# Fitting a nanobody to LolA

How can one binder suit a surface where greasy side chains lie among acids and arginines? Covering hydrocarbon is generally favorable, but burying a charge without a partner is costly. That is the problem at this site on LolA, a bacterial carrier of outer membrane lipoproteins.

Target sequence: MLPHRFPILAALVTSLALGCRSAPQPPSIAAAAPQDAFWTGLQALCGRAFVGQLTEGSPADSNFRRSELTMHVRRCSPAEIRIPLHAGADRSRTWVLSRTERGLRLKHDHRHADGSEDSVTQYGGDTRSAGSATRQEFYADAHTATLIPPARTNVWTVEVDQAGQRFAYALRREGTDRRFRLEFDTGRPVAPPPAPWGAEP

Starting nanobody: EVQLVESGGGLVQPGGSLRLSCAASGFTFSDYRMSWVRQAPGKGLEWIGRISTSGTTDYNPSLKSLVTISRDNSKNTLYLQMNSLRAEDTATYYCARDFFIDPDSDYWGQGTTVTVSS

Co-folded model of the target and the binder:
Amino acid sequence: MLPHRFPILAALVTSLALGCRSAPQPPSIAAAAPQDAFWTGLQALCGRAFVGQLTEGSPADSNFRRSELTMHVRRCSPAEIRIPLHAGADRSRTWVLSRTERGLRLKHDHRHADGSEDSVTQYGGDTRSAGSATRQEFYADAHTATLIPPARTNVWTVEVDQAGQRFAYALRREGTDRRFRLEFDTGRPVAPPPAPWGAEP
Amino acid sequence: EVQLVESGGGLVQPGGSLRLSCAASGFTFSDYRMSWVRQAPGKGLEWIGRISTSGTTDYNPSLKSLVTISRDNSKNTLYLQMNSLRAEDTATYYCARDFFIDPDSDYWGQGTTVTVSS
Repeated sequence: MLPHRFPILAALVTSLALGCRSAPQPPSIAAAAPQDAFWTGLQALCGRAFVGQLTEGSPADSNFRRSELTMHVRRCSPAEIRIPLHAGADRSRTWVLSRTERGLRLKHDHRHADGSEDSVTQYGGDTRSAGSATRQEFYADAHTATLIPPARTNVWTVEVDQAGQRFAYALRREGTDRRFRLEFDTGRPVAPPPAPWGAEP
Repeated sequence: EVQLVESGGGLVQPGGSLRLSCAASGFTFSDYRMSWVRQAPGKGLEWIGRISTSGTTDYNPSLKSLVTISRDNSKNTLYLQMNSLRAEDTATYYCARDFFIDPDSDYWGQGTTVTVSS
């Protein structure tokens, strides 16, 4: 239909002949091919729940590494995936992964038991690179830095390894030794848990 | 050095009540959300509840009618009130300072033991 998206070269030339090229492509929903594959891997888990455990953590966690953690890939849409993380009876936390114009975003939705928002909520951040098909890094944003000053250098990692049947959620705080990692066995789904606080059944 | 010291445990009869305390030092107590957890002999860890910096509480639904968490920021002290105690409430009770990056708490006390026995 349009033989040239930029008839500017054919029209009136006050030239960017030096930079003769197409107009910047609008960001795609898929931003980059590795992020498309990563997103497809997340969507393959939709509806299912998995048990996991802390595999890296502070020394203070050693006696409590056996707490059962359950993730539930509970709500999936083309642009957003919501993954409650339950620590036993504590159903306050949901990982919210979304597509943005510039890549992917991870936010943490925190609720009180009555469903109202926790004051410490919506922290997280955005990818800064294409990542890989199985691994994405999310860098703390300005909201996070304001809300939780020590977390301003947080980098969250989400891994989806279909071949290895593993999902991982990890944190490192750059400039410190603070890090932890949760791993979930996606080869062994469990019954979906109750809804997170503040969500519809 | 961050320290959390639980106290107030002991032997109590079924139906009784007990108030546990957690004395905090080495950090600005009023800036942190705090939690109570317990571990019965031979069992896994059970979350009891938490209290925000402003005093908002969230509880394990199965324990909500039996427990109340409060804090006194002027004394750097966290409290757990337990009522209508049963043999199944026998456990070691720990307070914990919540790390902003859940689900991991970064400091725990050594615990205080509650035994509910007739």

Every structure and outcome here is computed, and nothing is measured. Residues are numbered sequentially along each chain, not by an antibody scheme. Each mutant is made from the best design so far, called the template, and compared with it. Edits are always in the binder, and LolA's residues are marked as the target's.

## 1. D58Q/D106N

Problem: Would you estimate that D58Q/D106N strengthens, weakens or preserves binding?

Solution: It weakens it greatly, by the computed estimate. In CDR2, D58 hydrogen-bonds to target H112 and the backbone of target A113, and rests against target W197. D106 in CDR3 only grazes the surface. The mutant has no reliable pose to show which edit matters, and the template stays.

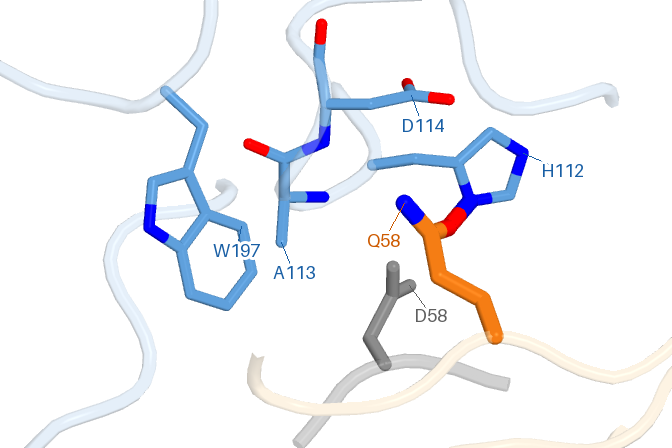
D58Q, with the old side chain gray, the new one orange, and target H112, A113, D114 and W197 blue. Each close-up shows one of several predicted models, with close polar atoms joined by dashes; only those that persist from model to model count as bonds in the text.

## 2. T56R/D104F

Problem: If we make T56R/D104F, do we lose affinity?

Solution: No, predicted affinity rises sharply. In CDR2, R56 keeps threonine's contact with target H112, adding a salt bridge to target D114 and a hydrogen bond to target S116. In CDR3, an acid uncomfortably near target D61 becomes a ring nestled against target L54, R178 and F180. Both edits plausibly help, and both enter the template.

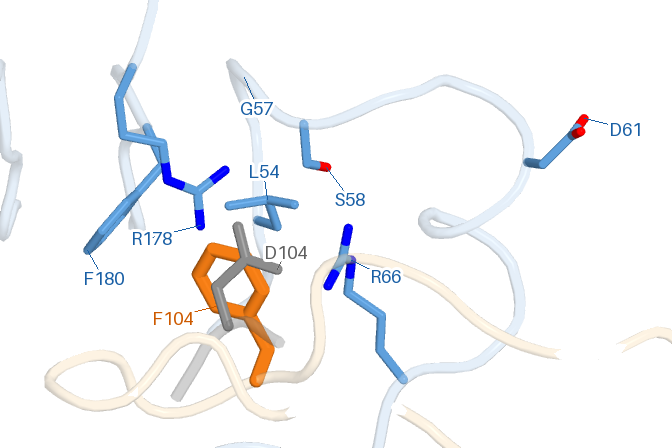
D104F among target L54, D61, R178 and F180.

## 3. R50K/F104L

Problem: Any binding penalty from R50K/F104L?

Solution: Yes, a predicted penalty. K50 in CDR2 preserves the salt bridge to target D90 and hydrogen-bonds to target S92, though it sits near positive target R93. L104 loses the ring's contacts and merely brushes target F64. Lost packing seems the likelier cause, and neither edit is kept.

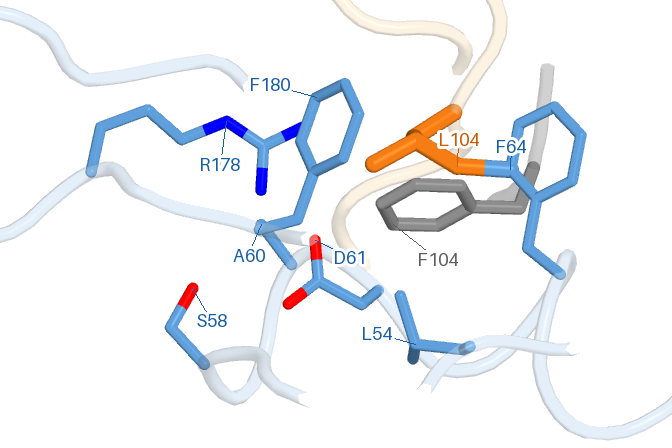
F104L with target L54, F64, R178 and F180.

## 4. F29I/R56I

Problem: If you try F29I/R56I, what do you anticipate for binding?

Solution: A predicted decline, so the template stands. I56 still touches target H112 but cannot make arginine's polar bonds, and I101 loses contacts with target Y123 and I148. Position 29 in CDR1 has no lasting contact either way, though it could affect loop shape.

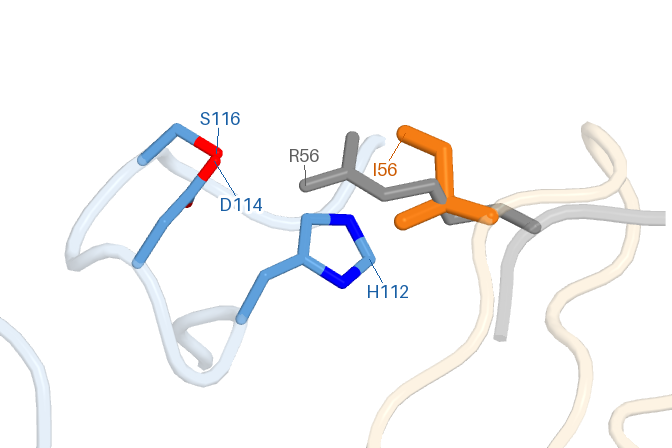
R56I beside target H112, D114 and S116.

## 5. D58R/D102R

Problem: Should D58R/D102R go into affinity maturation?

Solution: No; it is predicted to undermine binding severely. D102 in CDR3 forms a salt bridge with target R178, while D58 holds target H112. Reversing both charges beside these partners may be disruptive, but the mutant cannot be placed with enough certainty to tell.

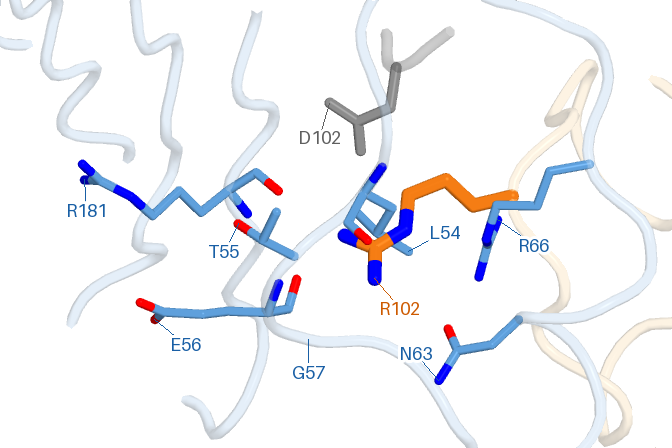
D102R laid onto the template's pose, with target L54, E56, N63 and R66.

## 6. R50D/D106N

Problem: Is R50D/D106N an upgrade over the template for binding?

Solution: No, it is a large predicted downgrade and is set aside. D50 faces target D90 with a like charge where arginine makes a salt bridge. The binder shifts, and CDR3 loses contacts with target L85, R93 and I148. Position 106 stays peripheral, so repulsion is the more plausible cause.

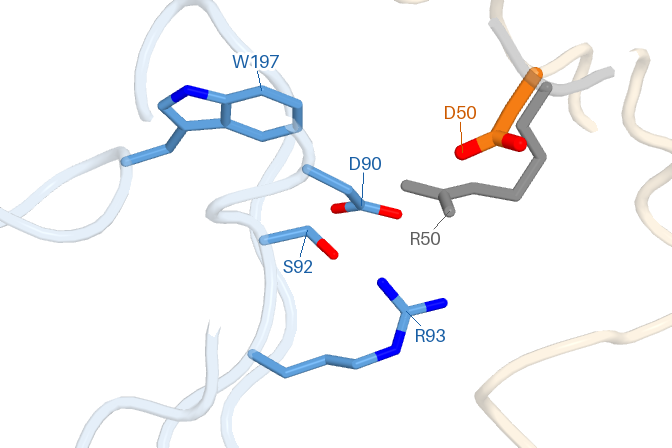
R50D near target D90, S92, R93 and W197.

## 7. R33G/F104Y

Problem: What is your estimate: does R33G/F104Y strengthen, weaken or preserve binding?

Solution: It weakens it greatly, as modelled. Glycine removes the salt bridge from R33 in CDR1 to target D118. Y104 retains target L54 but loses target R178 and F180, perhaps because its hydroxyl fits poorly. Either loss could matter, and both edits are dropped.

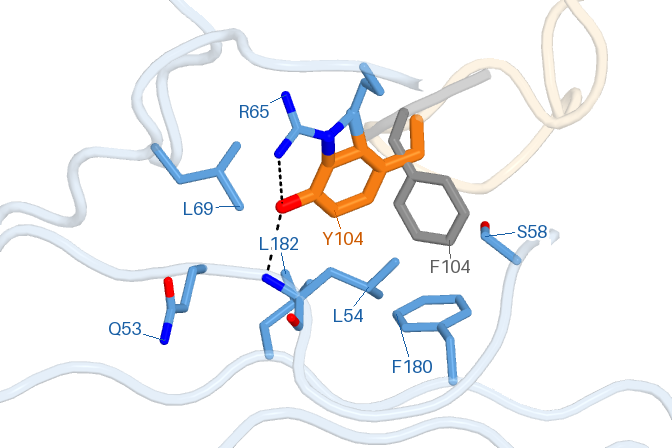
F104Y among target L54, L69, F180 and L182.

## 8. D58N/I101Y

Problem: Do we lose affinity with D58N/I101Y?

Solution: Yes, predicted affinity falls steeply, and the template stays. N58 keeps aspartate's hydrogen bonds, while Y101 in CDR3 keeps target Y123 and trades target I148 for target V120. These modest contact changes do not explain so large a fall; the missing charge or the bulkier ring might.

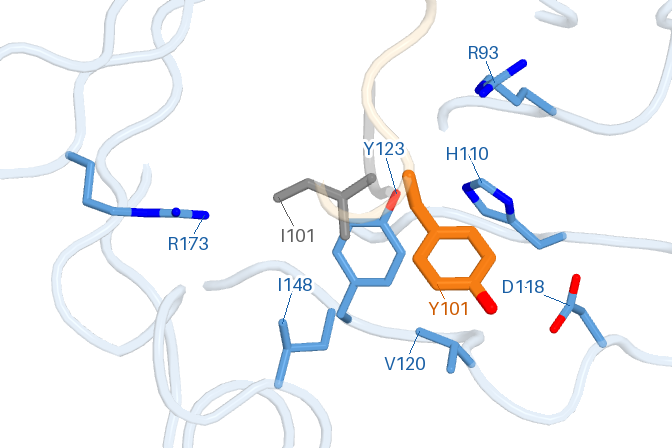
I101Y with target V120, Y123 and I148.

## 9. D58A/Y107V

Problem: Does D58A/Y107V carry a binding penalty?

Solution: Yes, a heavy predicted one, so neither edit advances. Alanine cannot supply the side-chain hydrogen bonds of D58, and valine replaces a CDR3 ring that leans on target P59. No trustworthy pose emerges to show what remains.

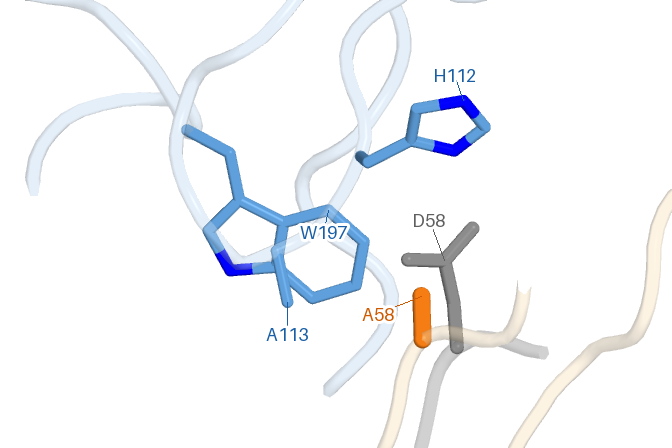
D58A beside target H112, A113 and W197.

## 10. F99Y/F100H

Problem: What would you anticipate for binding from F99Y/F100H?

Solution: A predicted improvement. In CDR3, position 99 moves from target R173 to target R178. H100 keeps target V120, gives up target I148 and gains a backbone hydrogen bond with target R93. Framework W108 adds backbone hydrogen bonds with target D61 and N63, although I101 loses its bond to target Y123. The benefit may come from the loop settling differently. Both edits join the template.

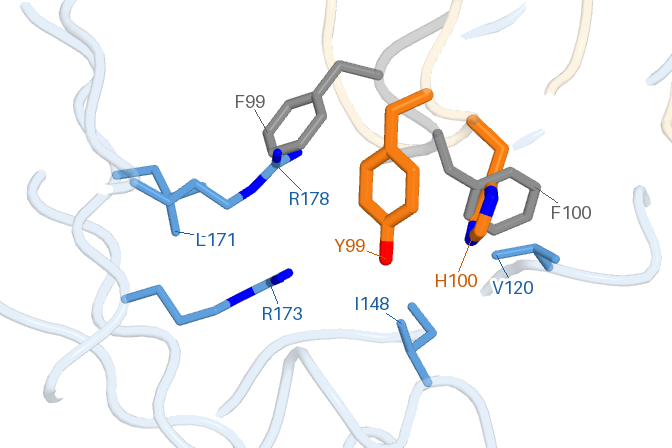
F99Y/F100H with target V120, I148, R173 and R178.

## 11. R56F/D58Q

Problem: Does R56F/D58Q belong in affinity maturation?

Solution: No; it is expected to damage binding badly. Phenylalanine cannot reproduce the bonds from R56 to target D114 and S116, while glutamine lengthens and neutralizes position 58. The pose is too uncertain to reveal new contacts.

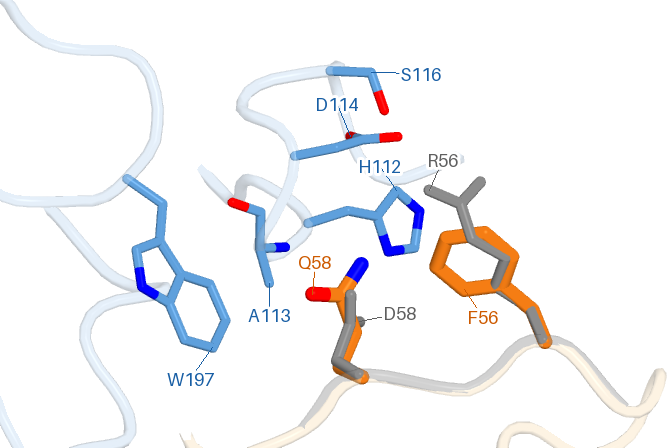
R56F/D58Q laid onto the template's pose, with target H112, D114, S116 and W197.

## 12. R56I/I101L

Problem: For binding, is R56I/I101L an upgrade?

Solution: No, it is predicted to be a sideways move, leaving the template unchanged. I56 again gives up the salt bridge, L101 still lies against target Y123 and I148, and Y99 gains a hydrogen bond to target R173. Either the bridge matters little here or other changes compensate.

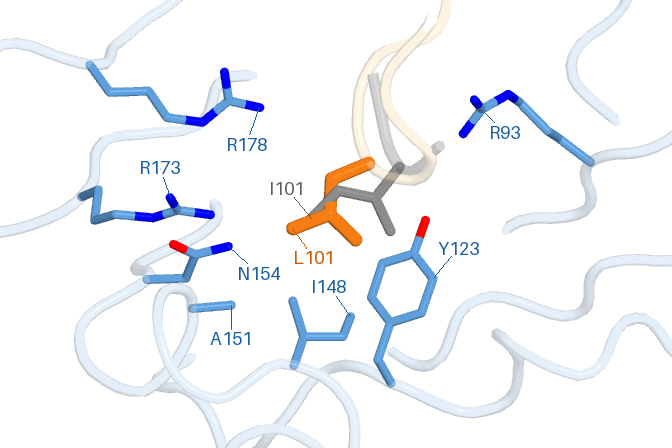
I101L among target R93, Y123 and I148.

## 13. R50K/D102N

Problem: By your estimate, does R50K/D102N strengthen, weaken or preserve binding?

Solution: It roughly preserves it, by prediction. K50 maintains the bonds to target D90 and S92. N102 loses the salt bridge to target R178 but keeps its backbone bond with target R93 and meets target F180. A positive charge at 50 may suffice, and the charge at 102 appears dispensable here. The template stays.

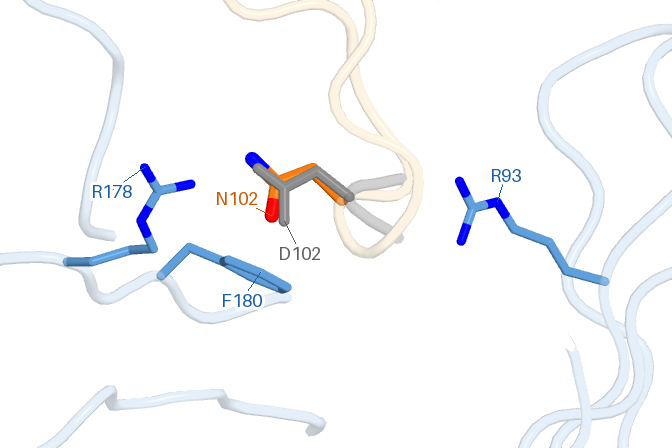
D102N beside target R93, R178 and F180.

## 14. D58M/Y99W

Problem: If we make D58M/Y99W, does it cost affinity?

Solution: Yes, computed affinity drops sharply, and the mutant is discarded. Methionine removes the carboxylate facing target H112, and tryptophan enlarges the ring beside target R178. There is no dependable pose, but the earlier edits at 58 cast suspicion on that position.

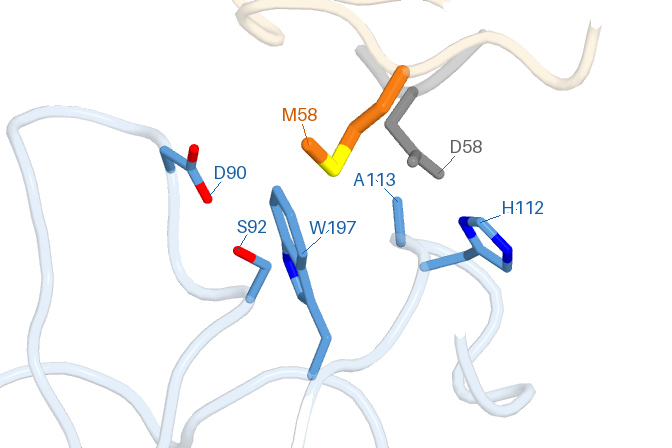
D58M with target H112, A113 and W197.

## 15. I101V/F104M

Problem: Any binding penalty from I101V/F104M?

Solution: Yes, a penalty is predicted, so the template holds. V101 still touches target Y123 and I148, and M104 still reaches target L54 and F180. Yet the binder shifts, separating Y99 from target R178, P103 from target L182 and framework Y94 from target R65. The slimmer side chains may support the loop less well.

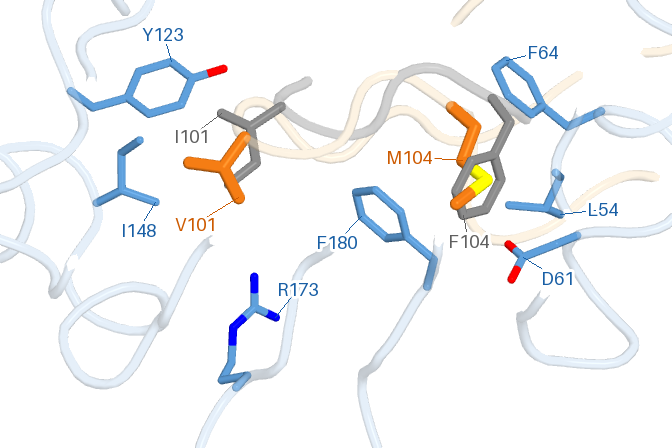
I101V/F104M with target L54, F64, Y123, I148 and F180.

## What the target asks of a binder

The best design overall is mutant 10, which carries T56R/F99Y/F100H/D104F and is predicted to bind far better than the start.

Its sequence: EVQLVESGGGLVQPGGSLRLSCAASGFTFSDYRMSWVRQAPGKGLEWIGRISTSGRTDYNPSLKSLVTISRDNSKNTLYLQMNSLRAEDTATYYCARDYHIDPFSDYWGQGTTVTVSS

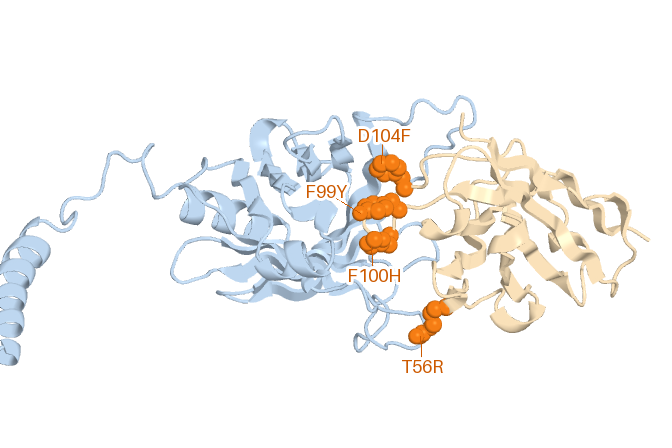
The whole final complex, with the target pale blue, the binder pale orange and side chains that differ from the start as orange spheres.

Because the edits come in pairs, preferences at single positions are inferences. In CDR2, the predictions favor aspartate at 58, against target H112, A113 and W197, and a positive residue at 50, opposite target D90. Arginine at 56 reaches target D114, although isoleucine is tolerated in one pairing.

In CDR3, they favor phenylalanine at 104 against target L54 and F180, the Y99 and H100 pair, and isoleucine or leucine at 101 beside target Y123 and I148. Backbone bonds with target R93 hold this loop, while framework W47 and W108 broaden the interface.

The predictions argue against an acid at 50 or 104, other substitutes for F104, and stripping the side chain from R33. Most consistently, they favor leaving D58 alone: every mutant that replaces it, even with asparagine, fares far worse.